The target is a lipoprotein, or possibly one domain of it. Its binding site is a set of strands bordered by loops, with aromatic, aliphatic and acidic side chains exposed.

Target sequence: MAEPLSDEVTITLQALLTGAHPVSGALRAQMPYTRVTGRCGCGCVTVDLTVERNQVPPAPAHGNPAADAWYVVPEDAGVMVFTKDGYLSLLEIYSASSEPITNWPEPRFVER

The starting binder, a helical miniprotein of 87 residues: GPKDIFINVLKRMKKKGSKKYKRRIQLLVNILKGLLQPATEERKKARFVNAVRHILKKEEGITDSKDFAEELYEEITAEDIEEVLNQ

All structures here are computed, and each verdict on binding comes from assessing those models rather than from an experiment. Each design modifies the current lead, meaning the best binder so far, and is compared with it. Swapped residues always belong to the binder, and the partners they touch belong to the target.

## Design 1: Positions 27, 30, 43 and 58

We change leucine 27 to phenylalanine, asparagine 30 to leucine, arginine 43 to asparagine and lysine 58 to arginine. In helix 2, Leu27 rests against Trp70, Tyr94, Ser95 and Ala96, while Asn30 grazes Ala96. In helix 3, Arg43 lies on Phe82 and Leu90 and forms a salt bridge with Glu92, and Lys58 pairs with Glu111.

Predicted affinity falls sharply, and the model cannot place the binder reliably. Crowding at 27 or lost charge at 43 could be responsible, but there are no trustworthy contacts to check.

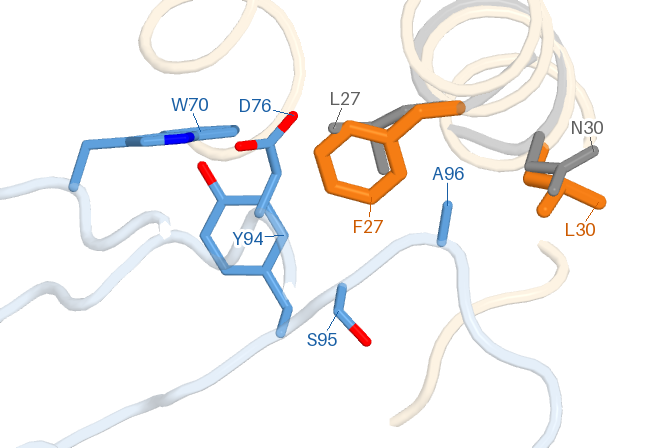
Leucine 27 to phenylalanine and asparagine 30 to leucine near Trp70, Tyr94 and Ala96, with old side chains gray, new ones orange and target residues blue. Here and below, any dashes link polar atoms that lie close in one sampled model; a bond that most other predictions lack is treated as absent in the text.

## Design 2: Positions 23, 35, 50 and 54

The swaps are arginine 23 to serine, leucine 35 to lysine, asparagine 50 to serine and histidine 54 to leucine. Arg23 pairs with Asp76, and Leu35 has no stable partner. On helix 3, Asn50 touches Asp68 and Trp70 and hydrogen-bonds to Tyr94, while His54 touches Trp70 and bonds to Asp76.

Predicted affinity falls. Ser50 bonds to Asp68 and meets Met80 but leaves both aromatic rings, and Leu54 contacts Ala69 and Trp70. Ser23 only brushes Asp76, as Lys35 does Ser98. Lost polar links to Asp76 and Tyr94 may share the blame.

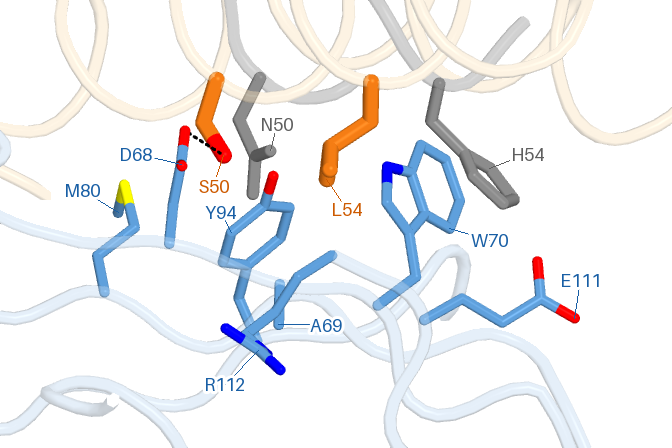
Asparagine 50 to serine and histidine 54 to leucine near Asp68, Trp70 and Tyr94.

## Design 3: Position 20

We change lysine 20 to arginine in a binder loop. The lysine forms a salt bridge with Glu75.

Predicted affinity holds steady. Arg20 pairs with Asp76 instead, leaning on Val72 and bonding to its backbone. One acidic partner seems about as useful as the other.

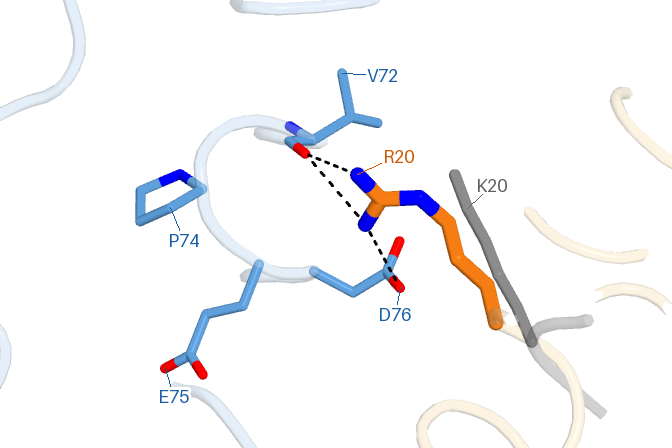
Lysine 20 to arginine near Val72, Glu75 and Asp76.

## Design 4: Position 37

In another loop, we change glutamine 37 to lysine. The glutamine touches Cys40 and hydrogen-bonds to the Ile93 backbone.

There is little change in predicted affinity. Lys37 keeps the backbone bond, adds one to Thr46 and shifts onto Cys44. Both side chains are flexible hydrogen-bond donors, which may make them interchangeable here.

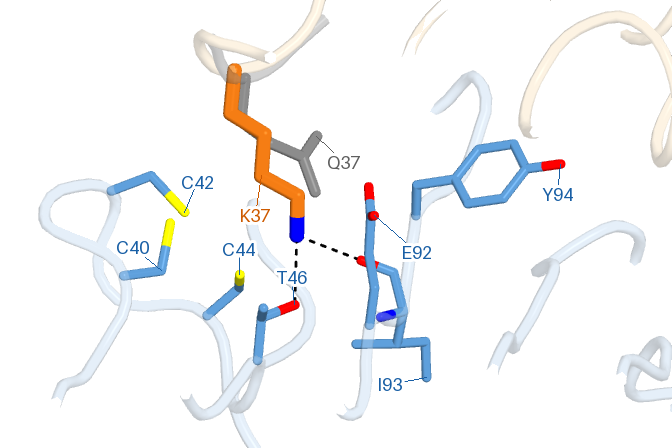
Glutamine 37 to lysine near Cys40, Cys44, Thr46 and Ile93.

## Design 5: Position 57

The swap is lysine 57 to arginine, late in helix 3. Lys57 bonds to the backbone of Arg112, the target's final residue.

Predicted affinity stays level, so the starting binder remains the current lead. Arg57 merely skims Glu111 and Arg112, suggesting that the original bond contributes little.

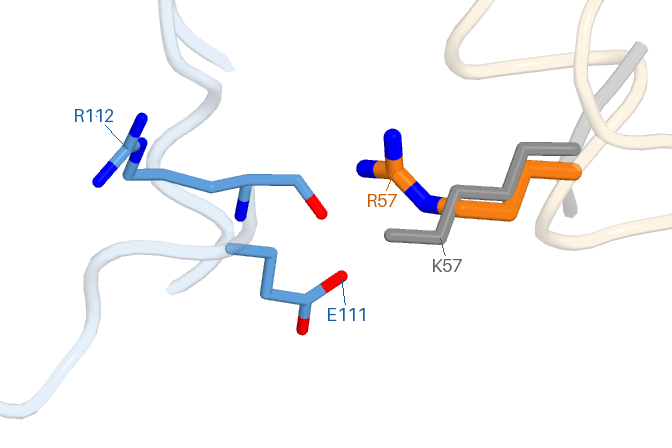
Lysine 57 to arginine beside Glu111 and Arg112.

## Design 6: Positions 43 and 53

We change arginine 43 to alanine and arginine 53 to phenylalanine. Arg43 spans Phe82, Leu90 and Glu92, and Arg53 pairs with Asp68.

The result is a fall in predicted affinity. Ala43 reaches only Phe82, and Phe53 finds no lasting partner. The missing salt bridges are a likely cause, although the binder's Lys66 takes over the pairing with Asp68.

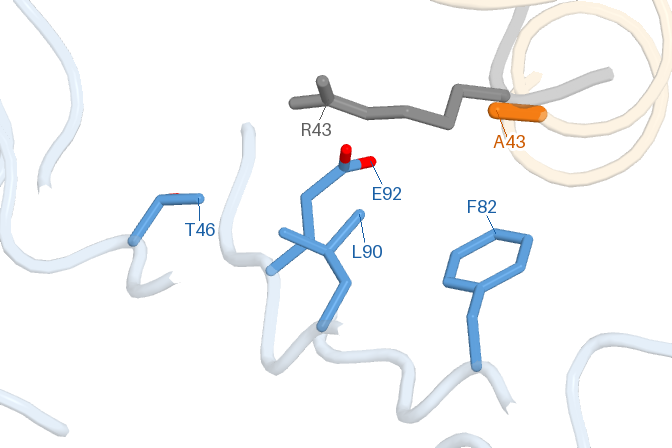
Arginine 43 to alanine near Phe82, Leu90 and Glu92.

## Design 7: Positions 20, 37, 51 and 57

This design combines lysine 20 to arginine, glutamine 37 to lysine, alanine 51 to valine and lysine 57 to arginine. Lys20, Gln37 and Lys57 bond to Glu75, Ile93 and Arg112 respectively, and Ala51 in helix 3 touches Trp70.

Predicted affinity rises, and all four swaps enter the current lead. Val51 contacts both Trp70 and Tyr94, while the other three behave much as they did separately. The binder's Arg24 and His54 also engage Glu111, as Lys58 loses its salt bridge there. Valine's extra nonpolar bulk is a plausible cause, since the other swaps were individually neutral, but it is never tested alone.

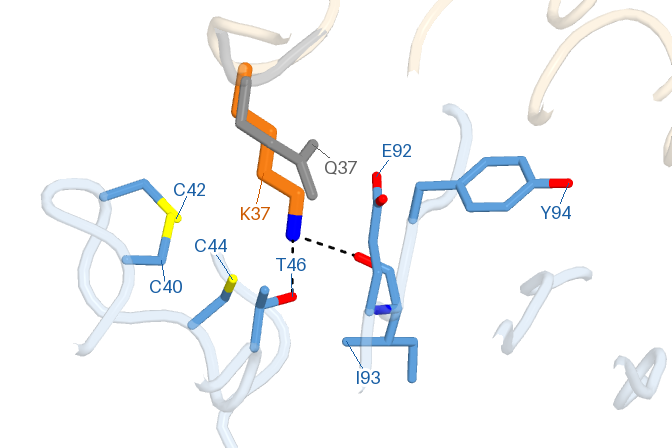
Glutamine 37 to lysine beside Cys44, Thr46 and Ile93.

## Design 8: Position 50

We change asparagine 50 to leucine. In the current lead, Asn50 rests only on Asp68.

This swap raises predicted affinity and is kept. Leu50 nestles among Asp68, Ala69, Trp70, Gly78, Met80 and Tyr94. It probably fills this largely nonpolar hollow better than asparagine does.

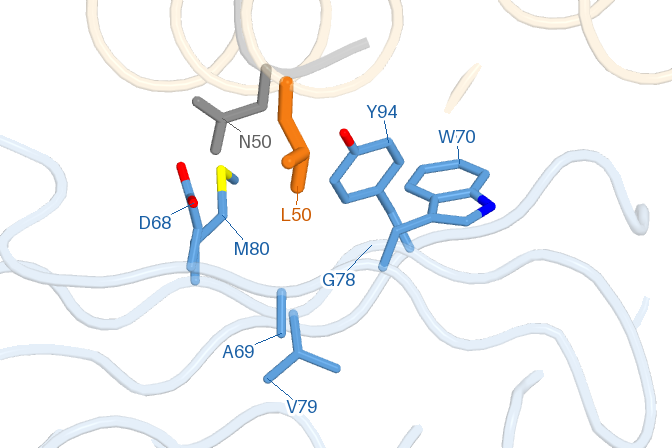
Asparagine 50 to leucine among Asp68, Trp70, Met80 and Tyr94.

## Design 9: Positions 49 and 50

The swaps are valine 49 to alanine and leucine 50 to glutamine. Val49 has no regular target contact, while Leu50 occupies the hollow by Trp70, Met80 and Tyr94.

Predicted affinity rises again, making this the current lead. Gln50 lies against Asp68, Trp70 and Tyr94 and hydrogen-bonds to Tyr94 and the Ala69 backbone. Being longer than asparagine, it may combine packing with well-placed bonds. Ala49 stays clear of the target, though an indirect contribution remains possible.

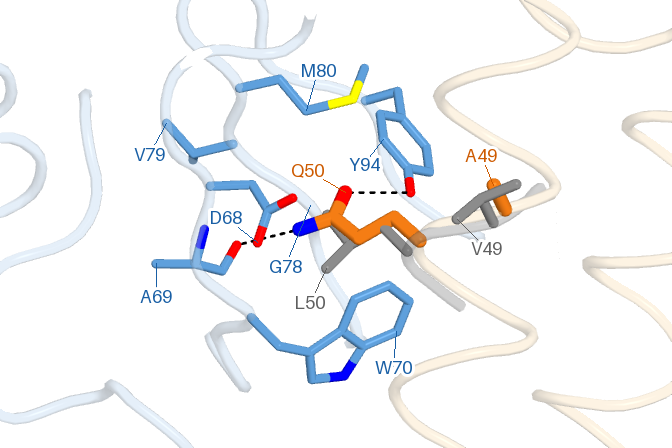
Leucine 50 to glutamine and valine 49 to alanine near Ala69, Trp70 and Tyr94.

## Design 10: Positions 20, 23, 27 and 43

We change arginine 20 to leucine, arginine 23 to proline, leucine 27 to valine and arginine 43 to histidine. Arg20 now bonds to the Pro74 backbone, Arg23 pairs with Glu75, and Leu27 touches Trp70 and Ala96. Arg43 still spans Phe82, Leu90 and Glu92.

Predicted affinity falls steeply. Leu20 disengages, Pro23 just grazes Asp76, Val27 keeps only Ala96, and His43 keeps only Phe82. Lost charge, shorter reach and a proline in helix 2 could all contribute.

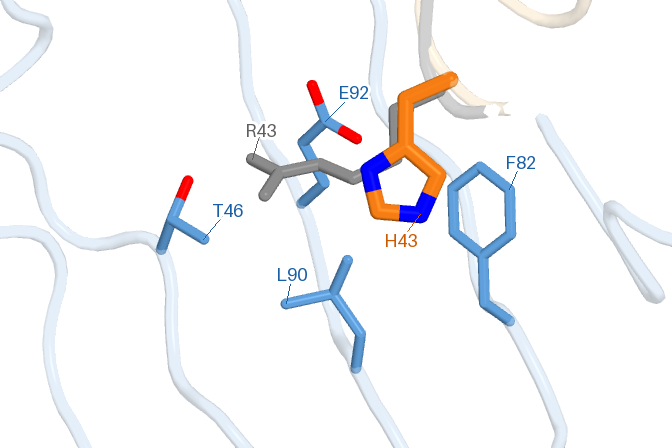
Arginine 43 to histidine near Phe82, Leu90 and Glu92.

## Design 11: Position 50

The swap is glutamine 50 to glycine. Gln50 sits against Asp68 and Trp70 and bonds to Ala69 and Tyr94.

A large fall in predicted affinity follows. Gly50 has only faint contact with Asp68 and Tyr94. Removing the side chain presumably empties the hollow, and glycine may also loosen the helix.

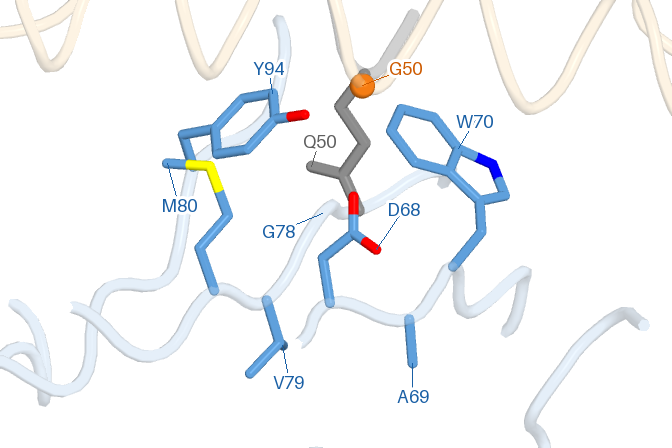
Glutamine 50 to glycine near Asp68, Ala69, Trp70 and Tyr94.

## Design 12: Positions 47 and 50

We change arginine 47 to isoleucine and glutamine 50 to valine. Arg47, in helix 3, pairs with Glu92 and both touches Tyr94 and makes a backbone hydrogen bond with it. Gln50 bonds to Ala69 and Tyr94.

Predicted affinity falls far below the current lead's. Ile47 touches Met80 and Tyr94, and Val50 touches Asp68 and Met80, but their predecessors' polar links are gone. Given leucine's earlier gain at 50, any cost of valine probably reflects its short, branched shape as well.

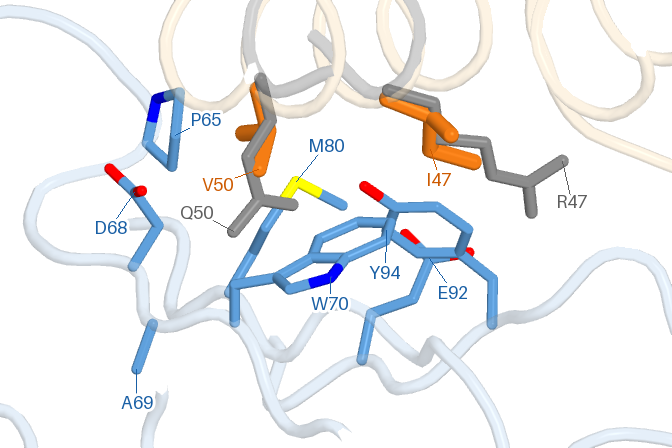
Glutamine 50 to valine and arginine 47 to isoleucine near Met80, Glu92 and Tyr94.

## Design 13: Positions 47, 50, 53 and 57

The swaps are arginine 47 to lysine, glutamine 50 to glutamate, arginine 53 to histidine and arginine 57 to asparagine. The arginines engage Glu92, Asp68 and Arg112 respectively, and Gln50 fills the hollow beside Asp68.

Here predicted affinity falls drastically, and no dependable binding arrangement emerges. Adding negative charge near Asp68 while removing positive charge may cause repulsion, but this is conjecture.

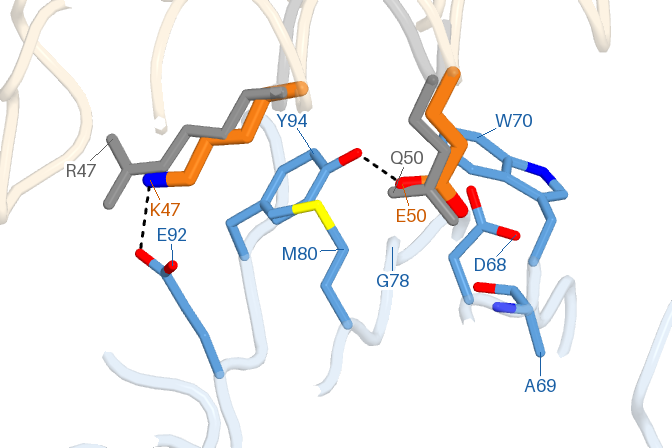
Glutamine 50 to glutamate and arginine 47 to lysine near Asp68, Glu92 and Tyr94.

## Design 14: Positions 20, 24, 31 and 37

We change arginine 20 to tyrosine, arginine 24 to tyrosine, isoleucine 31 to glycine and lysine 37 to phenylalanine. Arg20 bonds to Pro74, and Arg24 in helix 2 pairs with Asp76 and Glu111. Ile31 brushes Tyr94, while Lys37 engages Cys44, Thr46 and Ile93.

Predicted affinity falls heavily. Tyr24 rests on Asp76 and Tyr20 skims it, while Gly31 and Phe37 hold no contact. Uncharged rings appear to be poor replacements at these polar spots, and glycine may weaken helix 2.

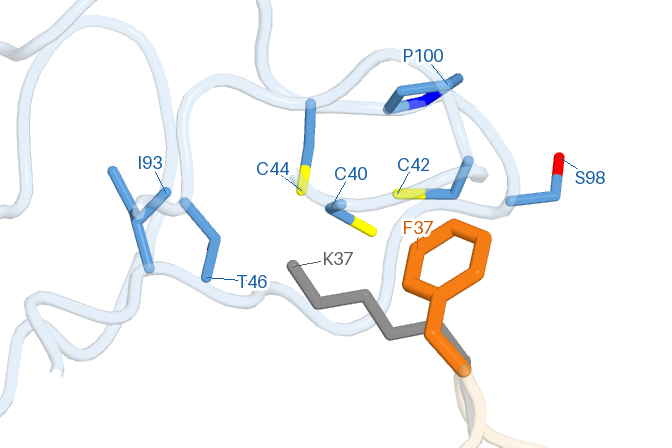
Lysine 37 to phenylalanine near Cys44, Thr46 and Ile93.

## Design 15: Position 54

The swap is histidine 54 to isoleucine. His54 lies against Trp70 and Glu111 and hydrogen-bonds to the latter.

This lowers predicted affinity. Ile54 retains only Trp70. Like leucine earlier, it cannot bond to a nearby acid through its side chain, so this position seems to want polarity as well as packing.

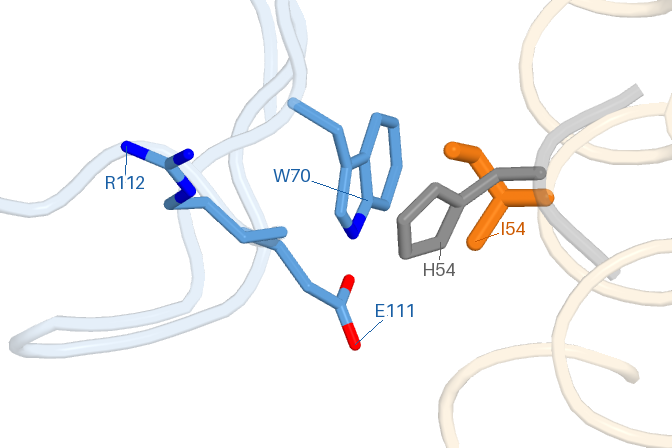
Histidine 54 to isoleucine near Trp70 and Glu111.

## Design 16: Position 57

We change arginine 57 to glutamate. Arg57 leans on Arg112.

Predicted affinity falls, and Glu57 has no settled contact. Since lysine and arginine perform alike, charge probably matters more than a particular bond, with glutamate repelled by the target's nearby Glu111.

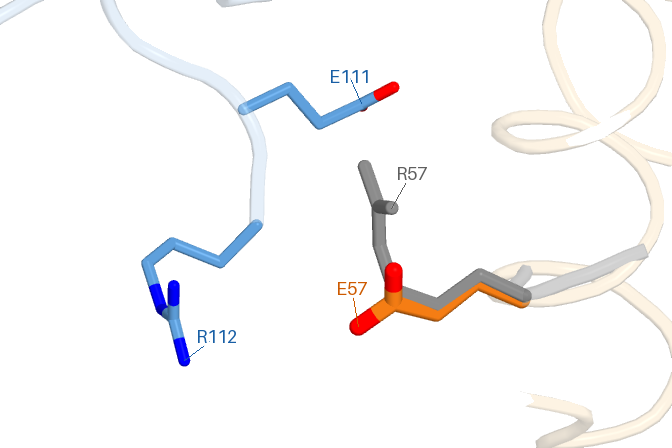
Arginine 57 to glutamate beside Glu111 and Arg112.

## Design 17: Position 27

The swap is leucine 27 to proline. Leu27 sits against Trp70 and Ala96.

The fall in predicted affinity is large. Pro27 keeps Ala96 but loses Trp70, and the binder's Arg24 lets go of Asp76. Proline lacks the backbone hydrogen that a helix needs, so distortion may compound the lost packing.

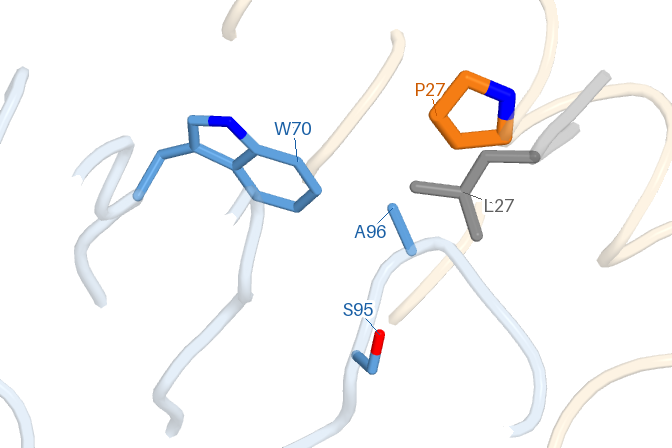
Leucine 27 to proline near Trp70 and Ala96.

## Design 18: Positions 24 and 66

We change arginine 24 to tyrosine and lysine 66 to leucine. Arg24 pairs with Asp76 and Glu111, and Lys66 in helix 4 bonds to the Asn64 backbone.

Predicted affinity falls markedly. Tyr24 scarcely meets Asp76, and Leu66 disengages. The binder's Arg20 and Arg23 pick up the vacated acids, apparently without making up the loss. Both designs containing Tyr24 fare poorly, though neither isolates it.

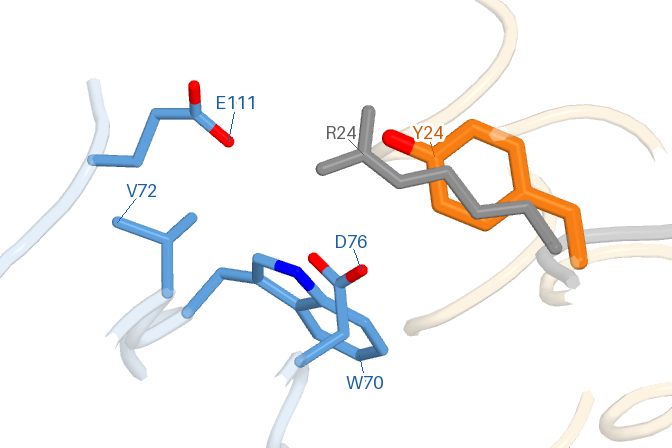
Arginine 24 to tyrosine near Asp76 and Glu111.

## What the target asks of a binder

Design 9 is the best overall, with a confidently modelled interface and predicted affinity far above the start. It carries Arg20, Lys37, Ala49, Gln50, Val51 and Arg57.

Final sequence: GPKDIFINVLKRMKKKGSKRYKRRIQLLVNILKGLLKPATEERKKARFAQVVRHILRKEEGITDSKDFAEELYEEITAEDIEEVLNQ

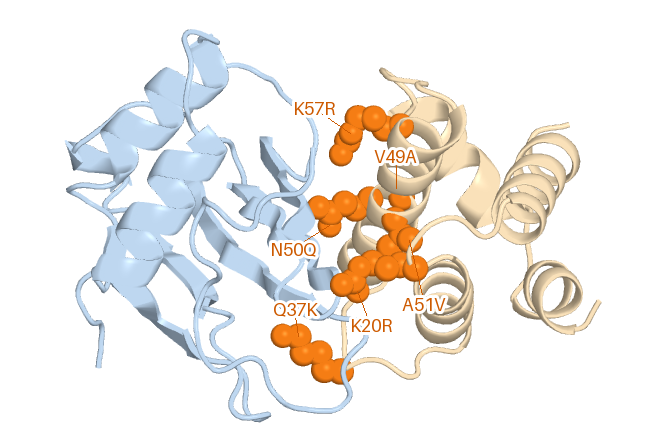
The final complex, with the target pale blue, the binder pale orange and side chains that differ from the start as orange spheres.

The predictions favor a binder that lays helix 3 across the target's Trp70, Met80 and Tyr94. Binder position 50 has the clearest evidence: it wants a side chain that fills the hollow, either leucine or, in the best design, hydrogen-bonding glutamine. Valine at 51 and leucine at 27 supply nonpolar contact with Trp70, and histidine at 54 links that ring to Glu111.

Around this center, the predictions favor positive charge facing the target's acids: Arg24 toward Asp76 and Glu111, Arg43 and Arg47 toward Glu92, and Arg53 toward Asp68. These preferences rest on grouped swaps and are less certain. Lysine or arginine serves at 20 and 57, and glutamine or lysine at 37.

The models argue against glycine at 50, proline at 27, an aliphatic residue at 54 and an acid at 57. More tentatively, they discourage trading the interface's long, positive side chains for short or aromatic ones.